The target is molybdenum cofactor guanylyltransferase.

Target sequence: MPDALPPCSILILAGGRGQRMGGRDKGLVDWQGEPLIAHVHRAVRPLSDDLVISCNRNQAAYQAYADRLVGDAEADFPGPLAGVIAGLRVARHAWVVVLACDAPLVDRELIEGLLRLAVAGNSAAMVRQGGFWQPMFSVLPKRVLPVLEQAWAAGERSLQKALLREAVQGLECAESDRRLSNFNSPERLQD

Starting binder: MTFREILDELDDWDFRQIAKQRVLRRAAARGNAAAEDLIRRLNEEGDLSDSDLDILDRIWEELQ

Co-folded model of the target and the binder:
Amino acid sequence: MPDALPPCSILILAGGRGQRMGGRDKGLVDWQGEPLIAHVHRAVRPLSDDLVISCNRNQAAYQAYADRLVGDAEADFPGPLAGVIAGLRVARHAWVVVLACDAPLVDRELIEGLLRLAVAGNSAAMVRQGGFWQPMFSVLPKRVLPVLEQAWAAGERSLQKALLREAVQGLECAESDRRLSNFNSPERLQD
Amino acid sequence: MTFREILDELDDWDFRQIAKQRVLRRAAARGNAAAEDLIRRLNEEGDLSDSDLDILDRIWEELQ
């Protein structure tokens, strides 16, 4: 009985500052025969009836993987905060899972762990990996939307800093947790 | 190539943050106290200032 989780919306962030790394949209880079977003979609589709992708380009390609698309019309404001605000405005459920579009190893256990933590704390939950917050893997109560909008209006552009002004539960993950790996990392920074 | 030049080539905010985290983690694992300070600042502020990035350039050079 206490293990039942509430319904959630899922928001996948595919927007950047309107540019492609190396001429490619990161969610549409091929891995194992299909784009990275397809792997994320396969993992999350069974978990929600409300899938939203935030993207600023390639809408026709992304539509295959979402119930709805939103744009972050503020292309001059870098970072994920604009996409989260846009997604929260349309999300249908009280809890919203926020995910990167290029982490193809994301799984149900990670998402449910974040959701369970957020619900138990009645707060946002965010992955903490190897001593760093990872806001691209979080669960937000939809009620934080006005707080994020006020932070944005006051000039804040960091999703992480905006969320940490409120209570946030950290889901500790190992540095080596591959569920959190972005598959588009620059090669010159590899170990 | 300086780390700042690498960041300038990245036009995706998420990749820029991942790049900073990777360099700082490698340096902190080697006992670099400046890297430990920058990790705390990145976590508190959500990003690094221009003066923080000057320190990070030196850390990057040491790792090469």

All structures and binding effects here, however plausible, are computed predictions and have not been measured.

## Trial 1: Phe15, Asn32, Trp60

The binder's substitutions are phenylalanine 15 to tryptophan, asparagine 32 to serine and tryptophan 60 to tyrosine. Phe15 rests against target Lys26 and Asn184, Trp60 against target Leu189, and Asn32 has no lasting contact.

The predicted consequence is stronger binding, making this variant the current lead. Trp15 reaches target Met21, Lys26, Ser185, Pro186 and Leu189, while Ser32 and Tyr60 make no consistent contact. The larger ring plausibly helps, though its effect is not isolated.

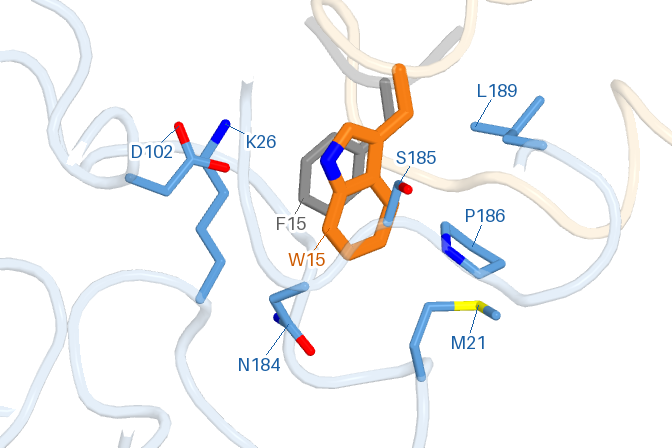
Phenylalanine 15 to tryptophan near target Met21, Lys26, Pro186 and Leu189, with the old side chain gray, the new one orange and target residues blue. Throughout, dashed lines are the polar contacts of just the one model drawn; the discussion ignores those that don't recur across predictions.

## Trial 2: Glu9, Asn43

Glutamate 9 goes to tyrosine and asparagine 43 to methionine. Glu9 forms a salt bridge with target Arg188. Asn43, in the binder's third helix, hydrogen-bonds to the target backbone at Gly131 and Trp133.

The variant is expected to fall far short of the current lead and has no reliable placement. Methionine cannot reproduce the amide's hydrogen bonds, a likely cost.

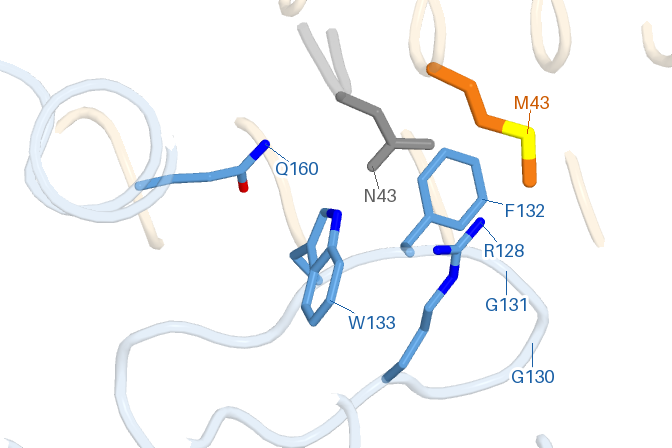
Asparagine 43 to methionine beside target Gly131, Phe132 and Trp133.

## Trial 3: Asp11, Asp12, Asp14

Aspartate 11 becomes glutamine, aspartate 12 leucine and aspartate 14 alanine. Asp11 and Asp12 pair with target Arg20 and Lys26, respectively. Asp14 hydrogen-bonds to target Asn182, close to the like-charged target Asp102.

Predicted affinity turns out much lower, with no dependable binding mode. Losing both salt bridges may outweigh any relief of repulsion.

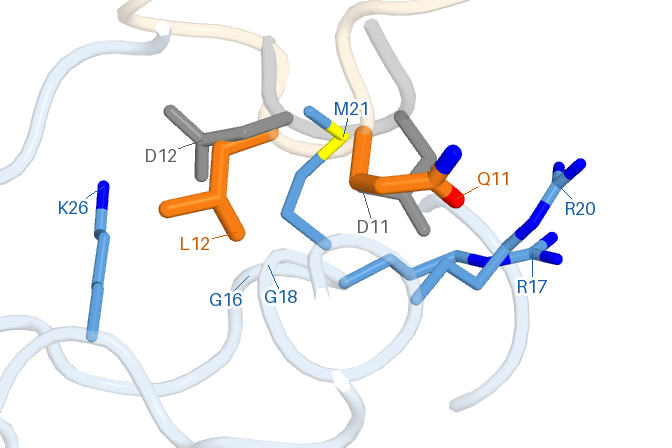
Aspartate 11 to glutamine and aspartate 12 to leucine, overlaid on the earlier pose near target Arg20 and Lys26.

## Trial 4: Arg25, Gly46

Arginine 25 changes to alanine and glycine 46 to aspartate. Arg25, in the binder's second helix, lies against target Phe132 and pairs with target Glu175. Gly46 grazes target Ser158 and Gln160.

Built from the current lead, this variant is modelled as a far weaker binder, its position uncertain. Alanine offers neither arginine's reach nor its charge, and the loop may also need glycine's flexibility.

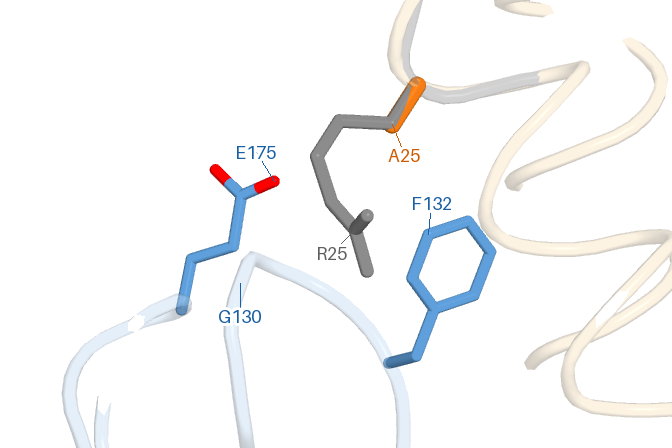
Arginine 25 to alanine, overlaid on the earlier pose beside target Phe132 and Glu175.

## Trial 5: Ile18, Gln21

Isoleucine 18 becomes threonine and glutamine 21 asparagine. Ile18 packs against target Asn182, while Gln21 touches target Phe132 and hydrogen-bonds to target Gln134.

The computed consequence is weaker binding. Thr18 only brushes Asn182, and Asn21 keeps Phe132 but loses the hydrogen bond. Both side chains appear too short.

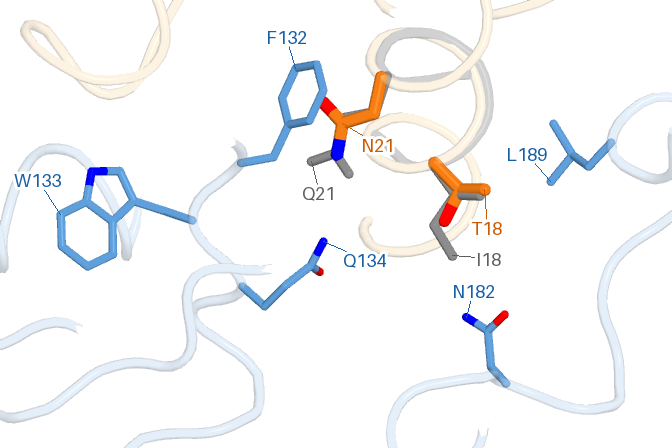
Isoleucine 18 to threonine and glutamine 21 to asparagine near target Phe132, Gln134 and Asn182.

## Trial 6: Leu10, Trp15, Gln21

The substitutions are leucine 10 to phenylalanine, tryptophan 15 to arginine and glutamine 21 to tyrosine. Leu10 and Trp15 share target Pro186 and Leu189, and Gln21 bonds to target Gln134.

This variant is expected to trail the current lead badly. The binder shifts, with Phe10 moving to target Arg20 and Tyr21 bonding to the target backbone at Gln129 and Gly130. Arg15 pairs with target Asp102 but sits near positive target Lys26. That repulsion and the lost hydrophobic packing may both contribute.

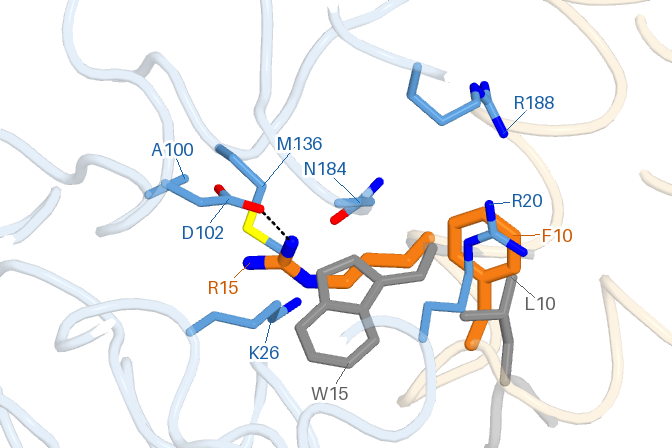
Tryptophan 15 to arginine and leucine 10 to phenylalanine near target Arg20, Lys26 and Asp102, with the old binder overlaid on the new pose.

## Trial 7: Glu9, Leu10, Asp12

Glutamate 9 goes to tryptophan, leucine 10 to proline and aspartate 12 to glutamate. The originals engage target Arg188, the Pro186/Leu189 patch and Lys26, respectively.

Modelled affinity comes out much lower. Trp9 and Pro10 now meet target Arg20 and Arg17, while Glu12 touches Lys26 without a salt bridge. Proline's constrained backbone may reshape this binder loop.

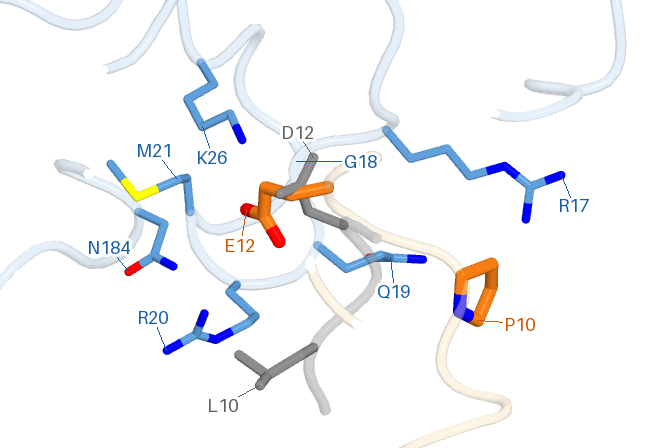
Aspartate 12 to glutamate and leucine 10 to proline near target Arg17, Arg20 and Lys26.

## Trial 8: Leu42, Glu45

Leucine 42 becomes isoleucine and glutamate 45 aspartate. Leu42 sits against target Phe132, and Glu45 pairs with target Lys161.

Toward the target, the variant is predicted to be neither clearly stronger nor weaker, so the current lead stays. Both interactions survive, probably because each substitution preserves the original chemistry.

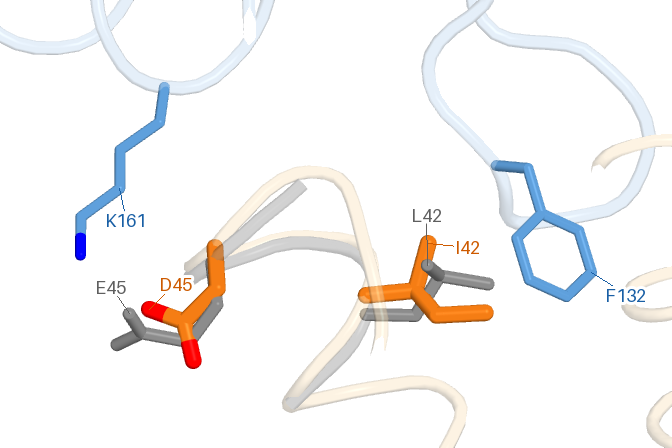
Leucine 42 to isoleucine and glutamate 45 to aspartate beside target Phe132 and Lys161.

## Trial 9: Asp12, Arg26, Asn43

Aspartate 12 changes to alanine, arginine 26 to methionine and asparagine 43 to arginine. Asp12 pairs with target Lys26, binder Arg26 skims target Asp191, and Asn43 grips the target backbone around Phe132.

The predicted consequence is greatly weakened binding, in a different pose. Ala12 loses the salt bridge, Met26 leans on Asp191, and Arg43 bonds to target Gly130 instead of Gly131 and Trp133. Arginine may be too long for asparagine's place.

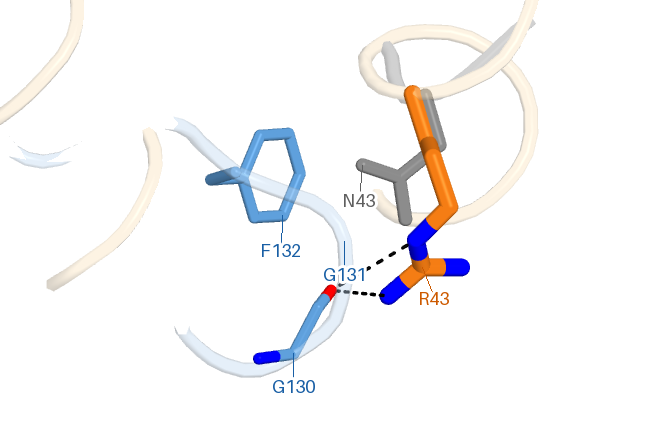
Asparagine 43 to arginine near target Gly130, Gly131 and Phe132, with the old binder overlaid on the new pose.

## Trial 10: Asp12, Asn43

Aspartate 12 goes to glutamine and asparagine 43 to arginine, again altering the partners of target Lys26 and the Gly131–Trp133 backbone.

The variant is expected to fall well below the current lead and cannot be placed with confidence. The substitution at 26 is evidently unnecessary for such a drop, but positions 12 and 43 remain confounded.

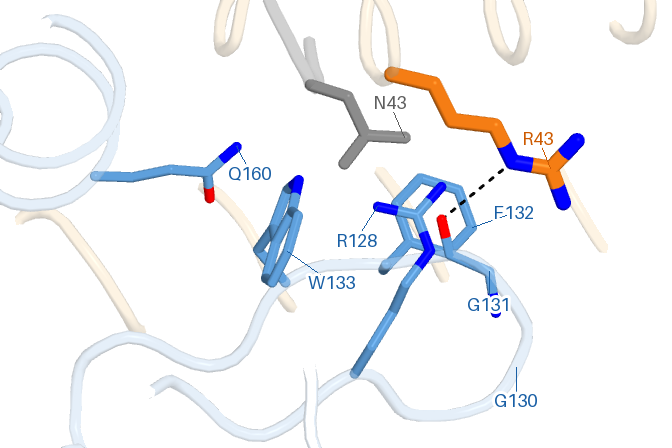
Asparagine 43 to arginine beside target Gly131, Phe132 and Trp133.

## Trial 11: Arg22, Leu42, Glu45

Arginine 22 becomes glycine, leucine 42 glutamine and glutamate 45 serine. Arg22 hydrogen-bonds to the backbone of target Leu189, while Leu42 and Glu45 engage target Phe132 and Lys161.

Computed affinity turns out far lower, with no trustworthy pose. Unlike trial 8, this discards the hydrophobic side chain and the negative charge, and glycine may also loosen the second helix.

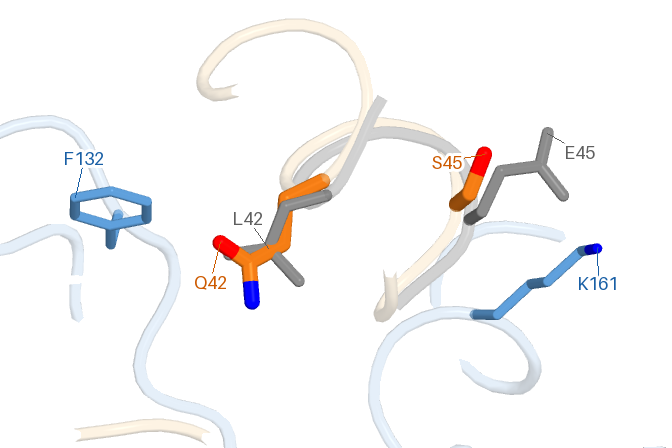
Leucine 42 to glutamine and glutamate 45 to serine near target Phe132 and Lys161.

## Trial 12: Arg22, Glu44

Arginine 22 changes to leucine and glutamate 44 to aspartate. Arg22 bonds to target Leu189, and Glu44 lightly touches target Lys161.

Made from the current lead, this is predicted to be the weaker binder. Asp44 gains a backbone hydrogen bond with Lys161, but Leu22 has no stable partner. The binder shifts, losing contacts with target Pro186 and Arg188, which suggests arginine helps position it.

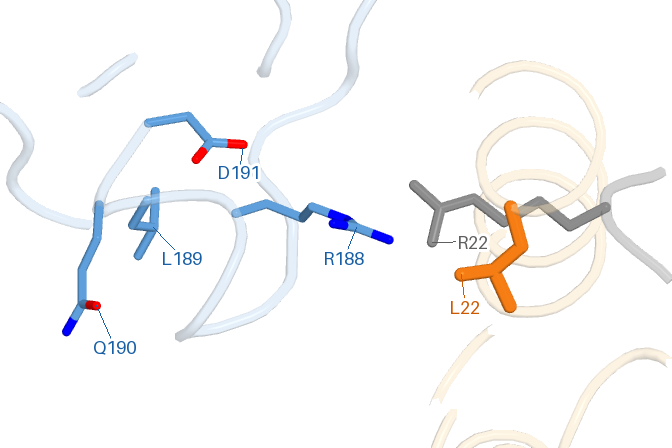
Arginine 22 to leucine near target Leu189 and Gln190.

## Trial 13: Leu10, Arg22

Leucine 10 goes to tyrosine and arginine 22 to aspartate. Both originals contact target Leu189, and Leu10 also covers target Pro186.

The modelled consequence is much weaker binding. Tyr10 turns to target Arg20, as phenylalanine did, and Asp22 finds no regular partner. Both apparently abandon the target's C-terminal loop.

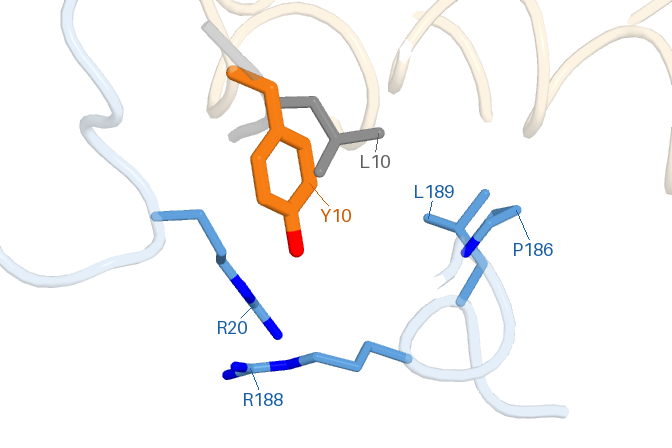
Leucine 10 to tyrosine near target Arg20, Pro186 and Leu189.

## Trial 14: Asp14, Trp15

Aspartate 14 becomes arginine and tryptophan 15 aspartate. At the start of the second helix, Asp14 bonds to target Asn182 near target Asp102, while Trp15 spans target Met21, Lys26 and the Pro186/Leu189 patch.

The variant is expected to surpass the current lead by a wide margin, and replaces it. Arg14 forms a salt bridge with Asp102, hydrogen-bonds to the backbone of target Leu180, and packs against target Ala100, Met136, Phe137 and Asn182. Asp15 pairs with Lys26 and bonds to Asn182, though it too is near Asp102. Turning repulsion into attraction at position 14 plausibly outweighs losing the ring.

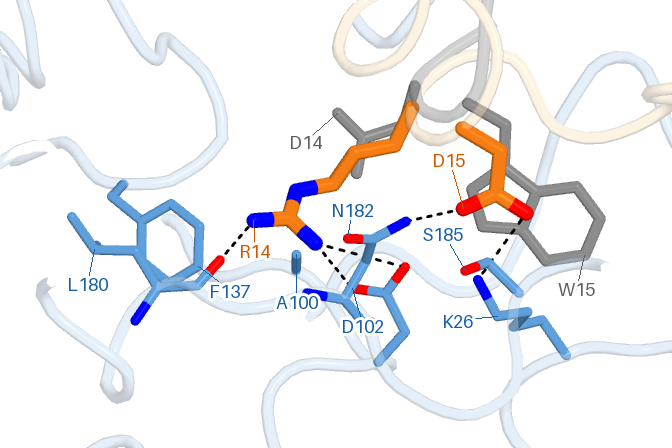
Aspartate 14 to arginine and tryptophan 15 to aspartate among target Lys26, Asp102, Leu180 and Asn182.

## Trial 15: Asp8, Glu44, Gly46

Aspartate 8 changes to glutamine, glutamate 44 to tryptophan and glycine 46 to tyrosine. Asp8 has no persistent contact, and the other two only graze the target around Gln160.

Predicted affinity ends up much lower. Gln8 stays unengaged, Trp44 remains peripheral and Tyr46 packs against Gln160. These contacts do not explain the drop, though the loop may need glycine.

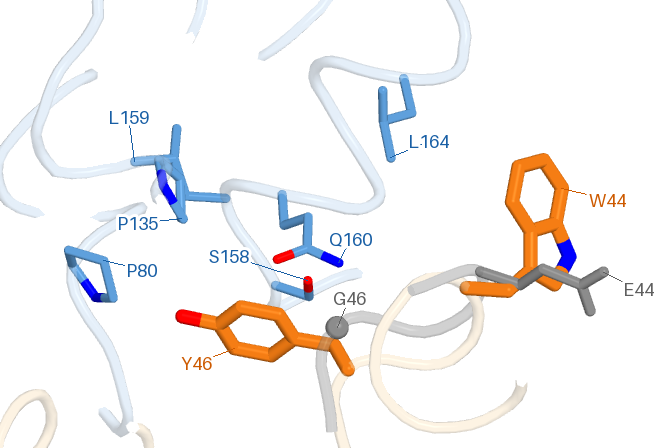
Glycine 46 to tyrosine and glutamate 44 to tryptophan near target Ser158, Gln160 and Leu164.

## Trial 16: Arg14, Arg22

Arginine 14 goes to valine and arginine 22 to glycine. Arg14 occupies the site around target Asp102, and Arg22 now bonds to the target backbone at Leu189 and Gln190.

Derived from the current lead, this is computed to be a far weaker binder. Val14 retains only target Met136, and Gly22 loses its hold. Removing both arginines' polar contacts is the likely cause.

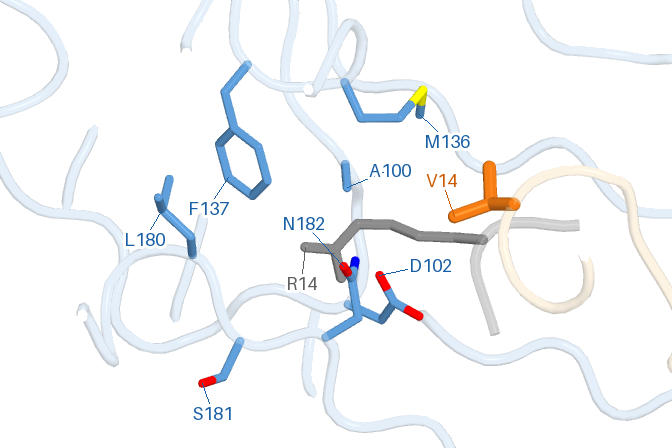
Arginine 14 to valine near target Asp102, Met136 and Leu180.

## Trial 17: Arg14, Arg25, Glu45

Arginine 14 becomes glutamine, arginine 25 histidine and glutamate 45 asparagine. The originals form salt bridges with target Asp102, Glu175 and Lys161, respectively.

The predicted consequence is weakened binding. Gln14 touches only target Met136, His25 rests on Glu175, and Asn45 hardly reaches Lys161. Polarity alone seems a poor replacement for these charges.

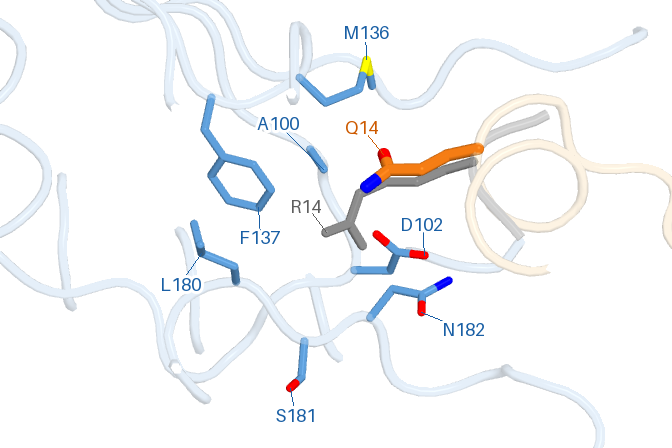
Arginine 14 to glutamine near target Asp102, Met136 and Asn182.

## Trial 18: Glu9, Asp15

Glutamate 9 changes to isoleucine and aspartate 15 to glycine. Glu9 pairs with target Arg188, while Asp15 engages target Lys26 and Asn182.

The variant is expected to roughly equal the current lead, which is kept. Ile9 makes no lasting contact and Gly15 just brushes Asn182. Both salt bridges look dispensable here, perhaps partly because repulsion from target Asp102 also eases. This points to Arg14 as the likelier source of the gain in trial 14.

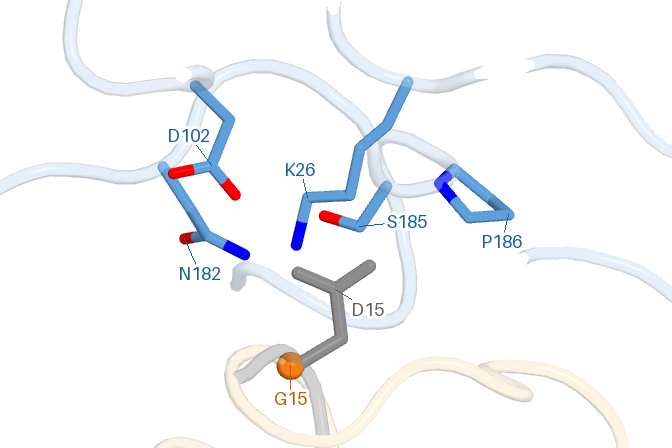
Aspartate 15 to glycine near target Lys26, Asp102 and Asn182.

## What the target wants

The best design comes from trial 14, with a confidently modelled interface and far stronger predicted binding than the start. It carries aspartate 14 to arginine, phenylalanine 15 to aspartate, asparagine 32 to serine and tryptophan 60 to tyrosine.

Final binder: MTFREILDELDDWRDRQIAKQRVLRRAAARGSAAAEDLIRRLNEEGDLSDSDLDILDRIYEELQ

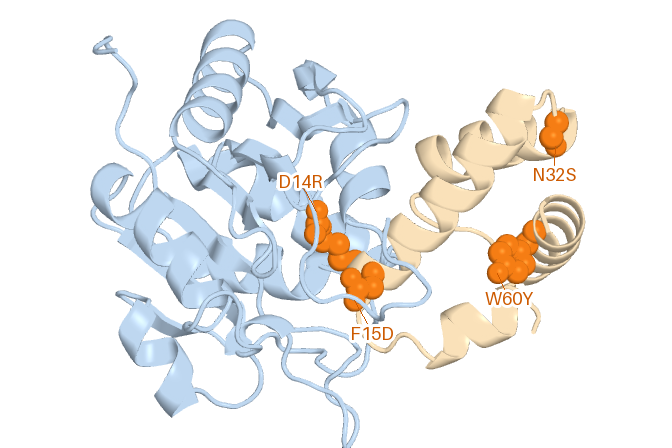
The final complex, with the target pale blue, the binder pale orange and side chains that differ from the start as orange spheres.

Every trial combines substitutions, so individual preferences are inferences. The predictions most favor a long, positive side chain at binder position 14, reaching target Asp102 and the Leu180 backbone. They also favor Arg22 against the target's C-terminal backbone and Arg25 against target Glu175.

Around target Phe132, they favor an aliphatic residue at binder position 42, Gln21 reaching target Gln134, and the compact amide of Asn43, with an acid at 45 facing target Lys161. Binder Leu10 suits target Pro186 and Leu189, and Ile18 suits target Asn182. Binder Trp13 covers target Pro78–Pro80 but is untested.

With Arg14 present, binder positions 9 and 15 look tolerant. The predictions discourage aromatics or proline at 10, shorter side chains at 18 and 21, long ones at 43, replacing Asp12 or Gly46, and removing the charges at 14, 22, 25 and 45.